Nanobody design against ribonuclease VapC

The target is the bacterial ribonuclease VapC.

Target sequence: MGSLTLPAGGLVYLDANGLIYSVERVEPYRTLLEPMWQAAQDSDITLVSSPILIIEALVKPLRDGNAEIEMQYRELFRANAIRLLEASYPIFEDAARLRAEARLTTPDAIHAATALQVGCALFITNDTDFRRVEGLPIAILDDLADDGQF

Starting nanobody (VHH) sequence: QVQLQESGGGLVQAGDSLRLSCAASGRTFRIFVMGWFRQAPGKEREFVAGIKLKDGSTHYADFVKGRFTISRDNVKNTVYLQMNSLKPEDTAVYYCAADRFPLISTSAILYDYWGQGTQVTVSS

Computed backbone of the complex, before any changes:
């Protein structure tokens, strides 16, 4: 199993799957993401995402009645452990362009547009569709899980 | 590889106090949260208290009602559970747990490492 290479500082963008894997303890991704959480706790990097993450993260625990997992997500957002960047008209305009040109879903286009607007140093995801976005510094978790031996 | 060792359990009378300790050893630098759970015979393991090792913030189960206090000594890699005003219903095996995620969870399934447990028995 490979390791996630983190930047020395700056903004690291995390999409919904990365957050879900961490909070809901999904292996091997939870273990791959551990250095990211350590670096964020130590203030070496700043974790950022879009407010659409709230929808994506809360649907399953709300549907399942899993109050403990719901509370963990809400506490992460409240404590600013992952900073949700304000959605703006220019971000939605850029998302529309990305959706048209890169054929992303609406949530993915919003994530990509948000990450590009703030100039993140790393974009962590498990969705290979993001490779279609020019200028996005992507790390795909599955590539690391397949890299090396377990 | 983190090992957790509880100590301090025993037999006490209702109203007494008891202090449990949990010493962590091994790769402790990866632990974000430590906590205590308890299990009475025939019941599921239930959350008692948790503490974030970096900033010392805590969370307690509602039944604690201010009777128990969790604390930490990061130099010794040890957490403590001070249990005051003990009641017979506090009788249980008390387990120390540790988590590699920086939020205190009240769900036992989310904790990575567990001690062997220490018996606390409170007689009337």
């Amino acid at each position: 199993m490979g390791s996630l290479t983190l930047p020395a500082g700056g903004l690291v963008y995390l999409d919904a799957n990365g957050l879900i894997y961490s909070v809901e303890r999904v292996e091997p991704y939870r273990t791959l993401l551990e250095p990211m959480w350590q670096a964020a706790q130590d203030s070496d990097i700043t974790l950022v995402s879009s407010p659409i993450l709230i929808i994506e993260a809360l649907v399953k625990p709300l549907r399942d009645g899993n109050a403990e997992i719901e509370m963990q997500y809400r506490e992460l957002f409240r404590a600013n452990a992952i900073r949700l960047l304000e959605a703006s008209y220019p971000i939605f305009e850029d998302a529309a362009r990305l959706r048209a040109e890169a054929r992303l879903t609406t949530p993915d286009a919003i994530h990509a547009a948000t990450a590009l607007q703030v100039g993140c140093a790393l974009f962590i995801t498990n969705d290979t569709d993001f490779r279609r976005v020019e200028g996005l510094p992507i790390a795909i978790l599955d590539d690391l899980a397949d890299d090396g031996q377990f | 590889q983190v090992q957790l060792q509880e100590s301090g359990g025993g037999l006490v009378q209702a109203g007494d106090s008891l202090r449990l300790s949990c010493a962590a050893s091994g790769r402790t630098f990866r632990i974000f949260v430590m906590g205590w759970f308890r299990q009475a015979p025939g019941k599921e393991r239930e959350f008692v208290a948790g503490i974030k090792l970096k900033d010392g913030s805590t969370h307690y189960a509602d039944f604690v009602k201010g009777r128990f206090t969790i604390s930490r000594d990061n130099v010794k890699n040890t957490v403590y559970l001070q249990m005051n005003s003990l009641k017979p219903e506090d009788t249980a095996v008390y387990y120390c747990a540790a988590d590699r995620f920086p939020l205190i969870s009240t769900s036992a399934i989310l904790y990575d490492y567990w001690g062997q447990g220490t018996q606390v028995t409170v007689s009337s």

All structures and binding outcomes here are computed, not measured. Residues are numbered sequentially along each chain, not by an antibody scheme.

Variant 1. Given D to E at position 99, F to M at 101 and P to R at 102, all in the binder's CDR3, binding is predicted to be weaker than for the starting design. The mutations lengthen an acid, remove an aromatic ring and add a positive charge. Neither design is placed reliably on the target, so contacts cannot explain the drop. The starting design remains the baseline.

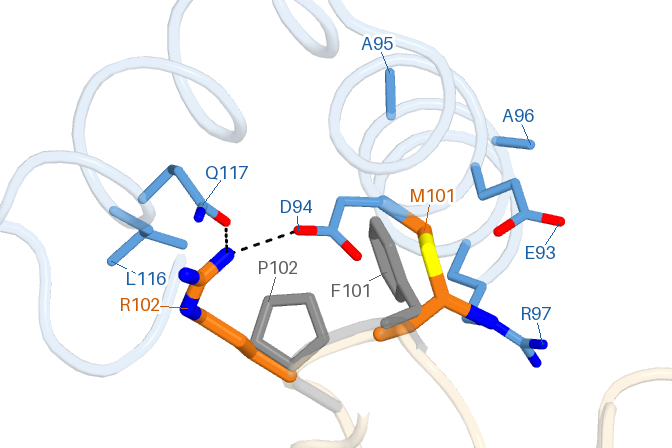
F101M and P102R near target E93 to R97, with the old binder laid onto the new pose, old side chains in gray, new ones in orange and target residues in blue. Only one of the repeated predictions is pictured each time, with dashes for its possible hydrogen bonds; some don't hold up in repeat predictions, and the text doesn't count them.

Variant 2. The binder with D to N at position 99 and F to M at 101 has lower predicted affinity than the baseline and is dropped. Its binding mode is again uncertain. F101M is common to both variants so far, which hints that the ring matters, but position 99 also changes each time.

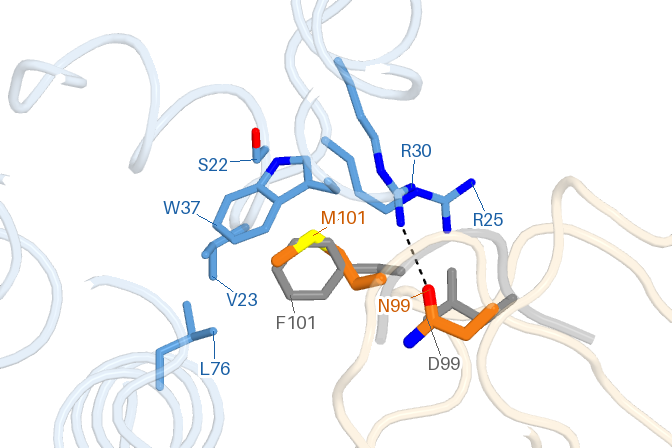
F101M and D99N with target S22, V23, R25, R30, W37 and L76.

Variant 3. Versus the baseline, R to L at position 30 in CDR1, with L to V at 103 and I to Q at 104 in CDR3, is predicted to bind worse. CDR1 loses a charge and CDR3 becomes less hydrophobic, but without a trustworthy pose the cause stays open. None of these mutations is kept.

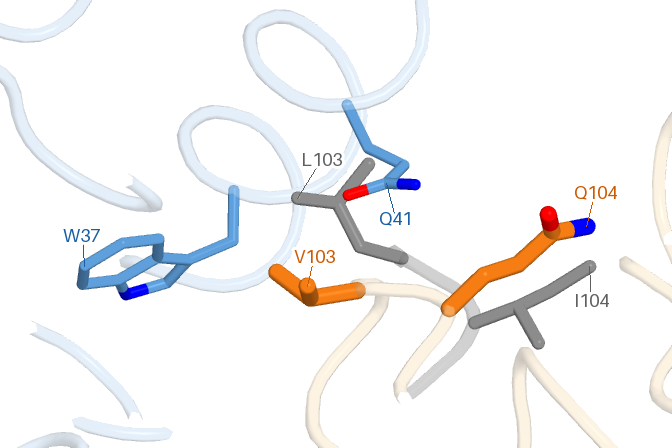
L103V and I104Q near target W37 and Q41, with the old binder laid onto the new pose.

Variant 4. I to N at position 109 in CDR3 is expected to improve binding, and this becomes the baseline. The model now settles on a binding mode, yet the binder's N109 makes no consistent contact with the target, so contacts do not explain the gain. A small polar residue may suit the loop's shape or solvent exposure better than isoleucine.

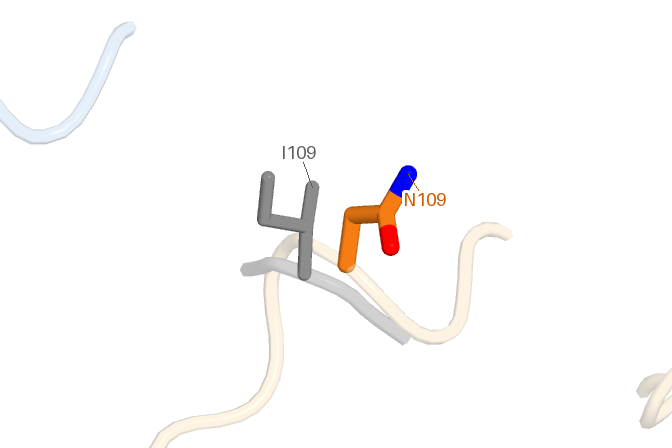
I109N, with no target residue close enough to be drawn.

Variant 5. Consider R to Q at position 100 and P to Q at 102. Predicted affinity falls far below the baseline, and the variant is discarded. In the baseline, the binder's R100 forms salt bridges with target E27 and E34 and lies against target R30 despite their like charges. The binder's P102 only grazes target W37 and Q41. The variant has no dependable pose. Since glutamine cannot form salt bridges, losing the arginine is the likelier cause, though the mutations are not tested apart.

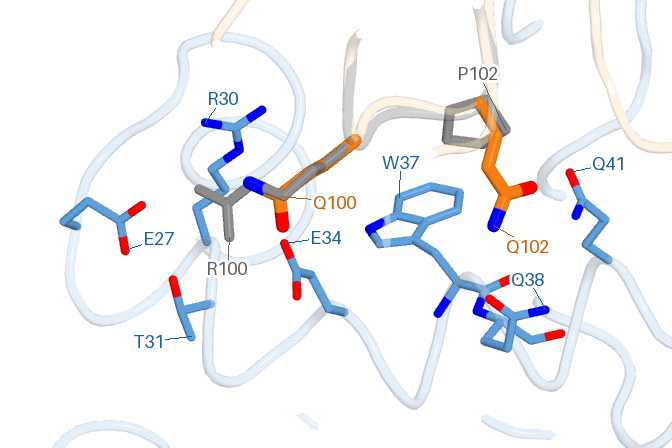
R100Q and P102Q laid onto the earlier design's pose, with target E27, R30, E34, W37 and Q41.

Variant 6. The predicted effect of L to V at position 110 is weaker binding, so leucine stays. The binder's L110 rests against target R25, I69 and Q72, and its backbone hydrogen-bonds to R25. Valine keeps the packing with R25 but loses I69 and Q72, and the backbone bond shifts to target R30. The shorter side chain apparently cannot reach the helix that carries I69 and Q72.

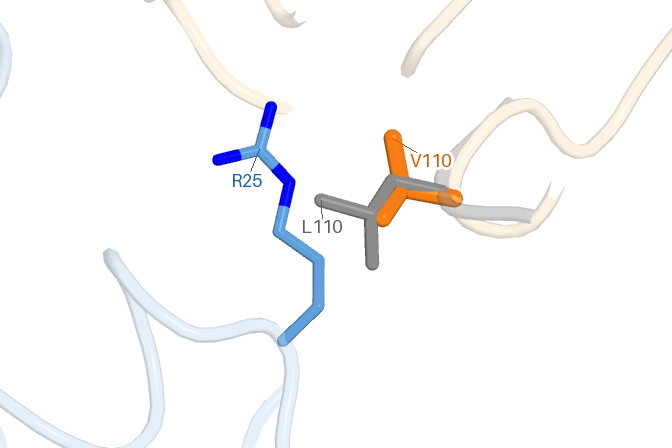
L110V beside target R25, with the old binder laid onto the new pose.

Variant 7. Given R to S at position 30, the model expects essentially unaltered binding, and the baseline stands. The binder's R30 forms a salt bridge with target E34, which serine only brushes. That bridge seems dispensable, perhaps because the binder's R100 already pairs with E34 in the baseline.

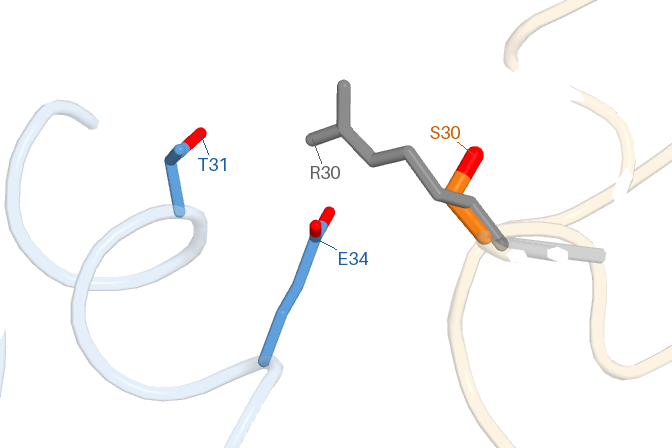
R30S with target T31 and E34.

Variant 8. In the modelled complex, S to K at position 107 is an affinity-reducing mutation and is not kept. The binder's S107 sits against target E68. Lysine might seem a natural partner for that acid, but the variant has no well-defined pose. The site may lack room for a long side chain, whatever its charge.

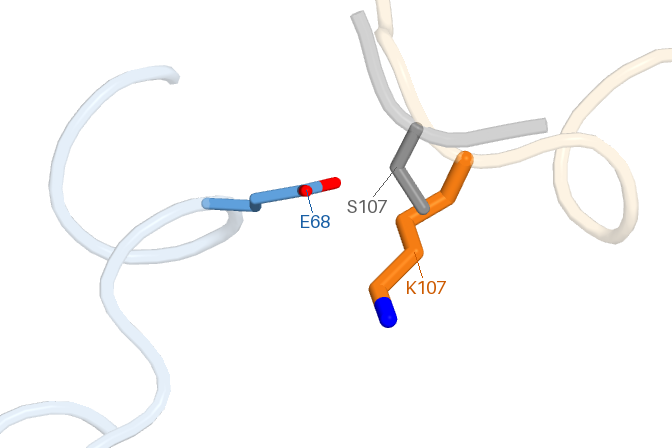
S107K with target E68.

Variant 9. Versus the baseline, the variant with R to S at position 30, P to I at 102 and A to P at 108 is predicted to bind better, and all three mutations carry forward. Where proline made glancing contact with target W37 and Q41, the binder's I102 lies against target W37 and L76, a good chemical match for a hydrophobic side chain. Position 108 has no lasting target contact before or after, though proline could stiffen CDR3. R30S again gives up its bridge to target E34 and was neutral alone. The gain therefore probably comes from I102, P108 or both.

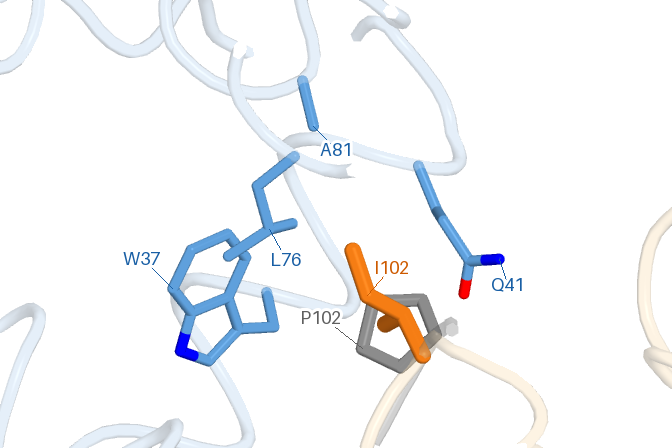
P102I with target W37, Q41, L76 and A81.

Variant 10. S to Q at position 105 is expected to weaken binding greatly, so serine is retained. The binder's S105 only lightly touches target E68 and Q72, yet with glutamine the model no longer finds a reliable pose. A larger residue may crowd this helix or disturb the CDR3 loop. A position with little contact is not necessarily free to change.

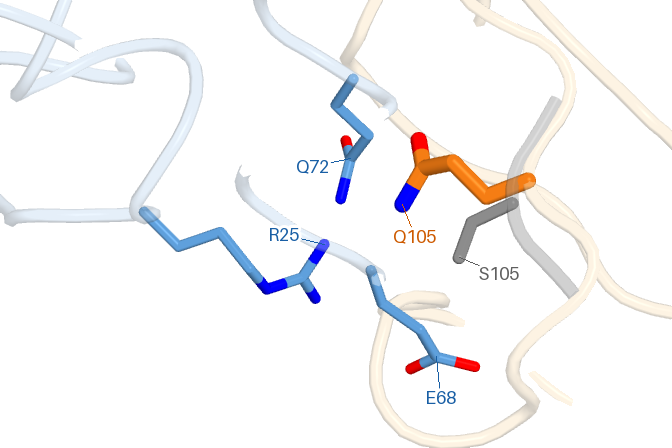
S105Q with target R25, E68 and Q72.

Variant 11. Consider I to D at position 102, L to V at 110 and D to I at 112. Predicted affinity drops sharply, the pose becomes uncertain, and the baseline stays. The mutations put an acid where isoleucine met target W37 and L76, shorten the leucine lying against target R25 and I69, and remove the binder's salt bridge from D112 to target R30. Each could plausibly hurt, but only L110V has been shown to do so alone, on an earlier baseline.

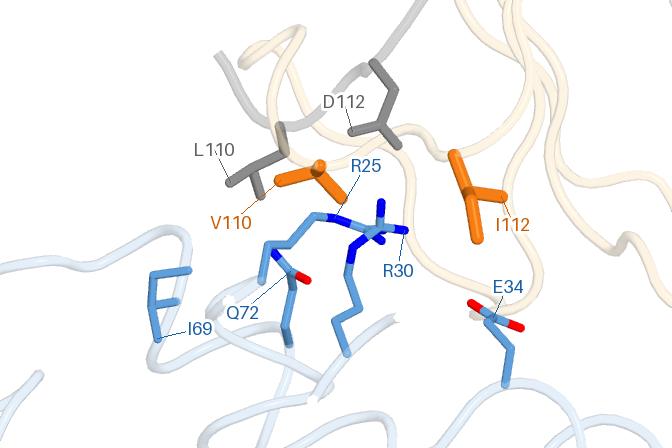
L110V and D112I with target R25, R30, E34, I69 and Q72.

Variant 12. The expected effect of K to Q at position 54 in CDR2 and F to Y at 101 is much weaker binding, and both are rejected. In the baseline, the binder's K54 lies along target Q41 and forms a salt bridge with target D42. Its F101 nestles among target S22, V23, W37 and L76. The variant cannot be placed with confidence. Glutamine removes the charge pairing, and tyrosine may force a hydroxyl into a mostly nonpolar site. Either could be responsible.

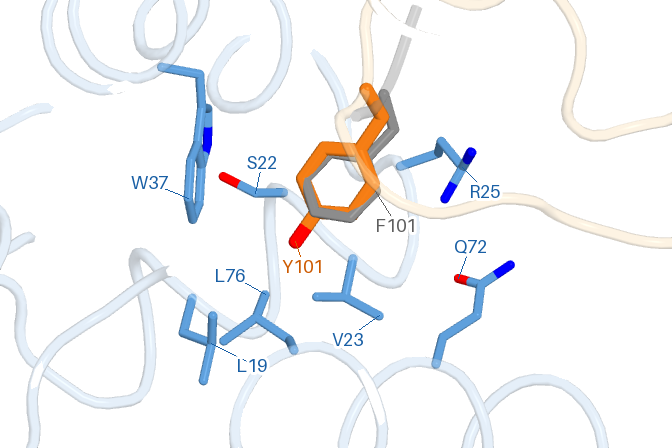
F101Y with target L19, S22, V23, W37 and L76.

Variant 13. Given R to G at position 100, F to I at 101 and D to N at 112, the model expects greatly diminished binding, so the baseline is unchanged. Glycine removes the side chain that pairs with target E27 and E34 and hydrogen-bonds to T31. Isoleucine replaces the ring beside target V23 and W37, and asparagine neutralizes the partner of target R30. No reliable pose remains, and the loss cannot be assigned to any one mutation.

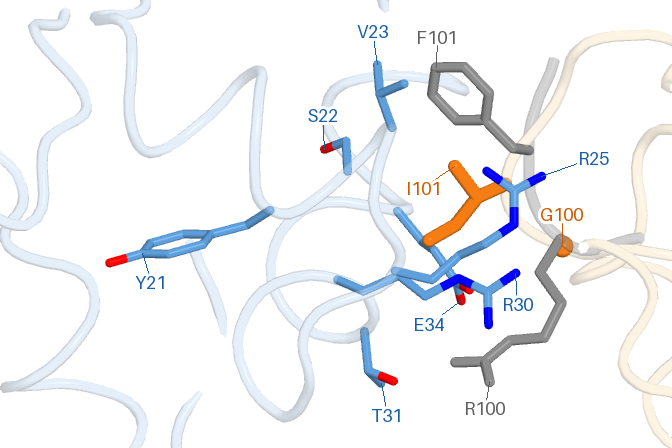
F101I and R100G laid onto the earlier design's pose, with target S22, V23, R25, R30, T31 and E34.

Variant 14. For the modelled complex, F to S at position 29 in CDR1 with D to Y at 99 is an affinity-enhancing change, and it becomes the baseline. Position 29 just skims target Q38 either way. The binder's D99 had salt bridges with target R25 and R30, whereas Y99 lies against target Q72 and hydrogen-bonds to it. Nearby contacts rearrange. The binder's D112 gains a salt bridge to target R25, and its N109 gains a backbone hydrogen bond to the same residue. Meanwhile the binder's R100 loses its packing with target E34, and its L110 loses packing with target R25. Tyrosine plausibly adds a hold on Q72 while D112 serves the arginines, but F29S may contribute too.

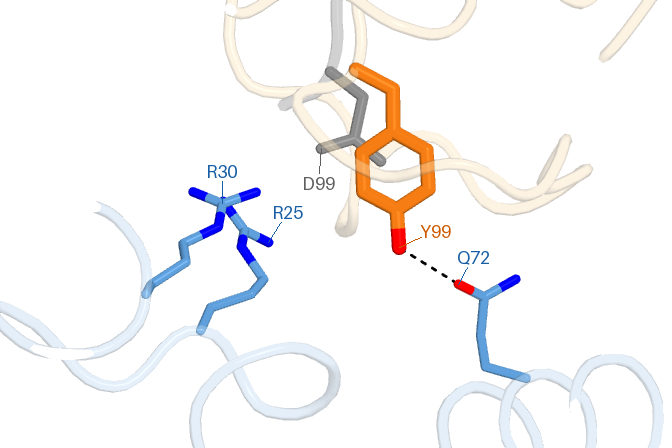
D99Y with target R25, R30 and Q72.

Variant 15. Versus the baseline, L to G at position 110 is predicted to bind worse and is not adopted. The backbone hydrogen bond to target R25 survives, but both position 110 and the binder's Y99 stop packing against target Q72. As with valine, a smaller residue loses touch with this helix, and the leucine may also help hold the tyrosine in place.

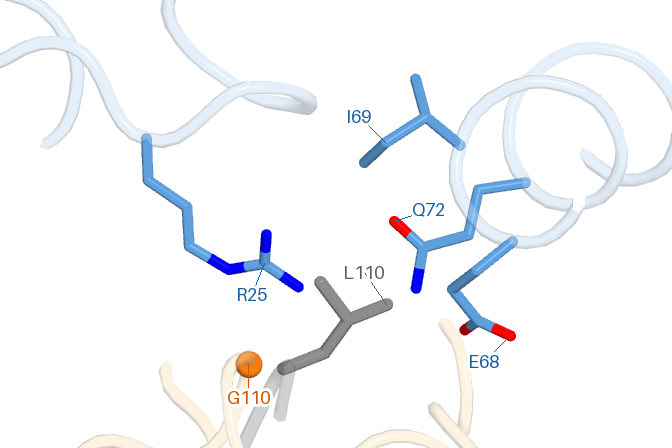
L110G with target R25, E68, I69 and Q72.

Variant 16. Y to G at position 99 with D to H at 112 is expected to weaken binding severely, and the baseline holds. Glycine removes the ring and hydroxyl that engage target Q72, and histidine removes the acid that pairs with target R25 and R30. The pose is no longer dependable, consistent with either or both of these interactions being important.

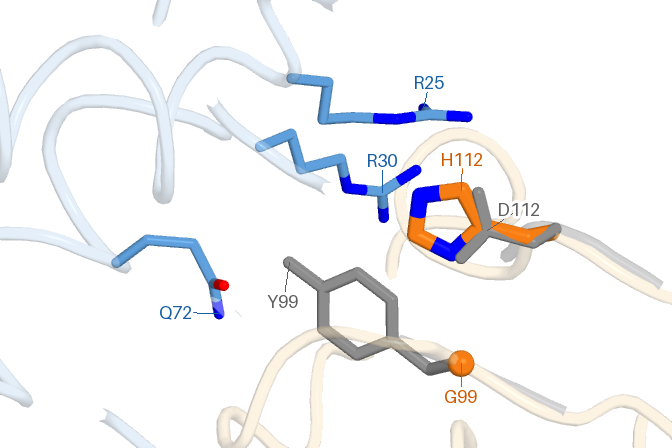
Y99G and D112H laid onto the earlier design's pose, with target R25, R30 and Q72.

The best design overall is variant 14, which carries F29S, R30S, D99Y, P102I, A108P and I109N. Its predicted binding is far better than that of the starting design, although confidence in the modelled interface is only moderate.

Final sequence: QVQLQESGGGLVQAGDSLRLSCAASGRTSSIFVMGWFRQAPGKEREFVAGIKLKDGSTHYADFVKGRFTISRDNVKNTVYLQMNSLKPEDTAVYYCAAYRFILISTSPNLYDYWGQGTQVTVSS

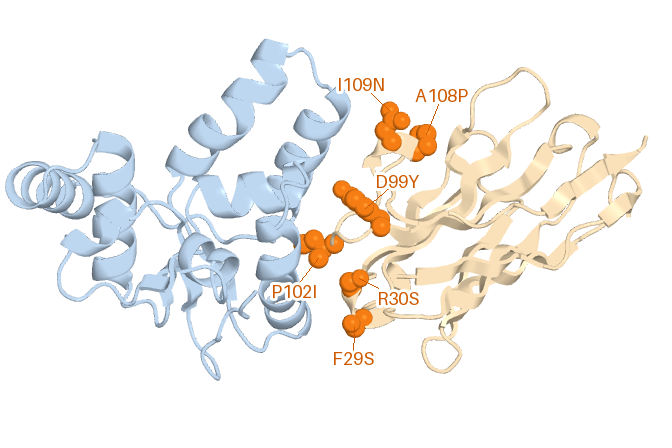
The whole final complex, with the target in pale blue, the binder in pale orange and side chains that differ from the start as orange spheres.

The predictions favor a binder whose CDR3 covers the target's nonpolar surface around V23, W37 and L76. The binder's F101 supplies an aromatic ring there, I102 adds a hydrophobic side chain against target W37 and Q41, and L103 lies along target Q72, E75 and L76. In CDR1, F32 meets target W37, Q38 and Q41. Target Q72 is also engaged by the binder's Y99, through its ring and a hydrogen bond, and by a leucine at 110.

Around this core, the predictions favor complementary charges: arginine at binder position 100 for target E27 and E34, aspartate at 112 for target R25 and R30, and lysine at 54 for target D42. Target R25 also hydrogen-bonds to the binder's backbone at 109 and 110, with asparagine preferred to isoleucine at 109. The binder's arginine at 30 is dispensable.

The clearest things to avoid, from single mutations, are long side chains in place of the binder's serines at 105 and 107 and smaller residues at 110. Every variant that replaces K54, R100, F101 or D112 is also predicted to bind worse, though always alongside other mutations, so the case for each rests partly on its modelled contacts.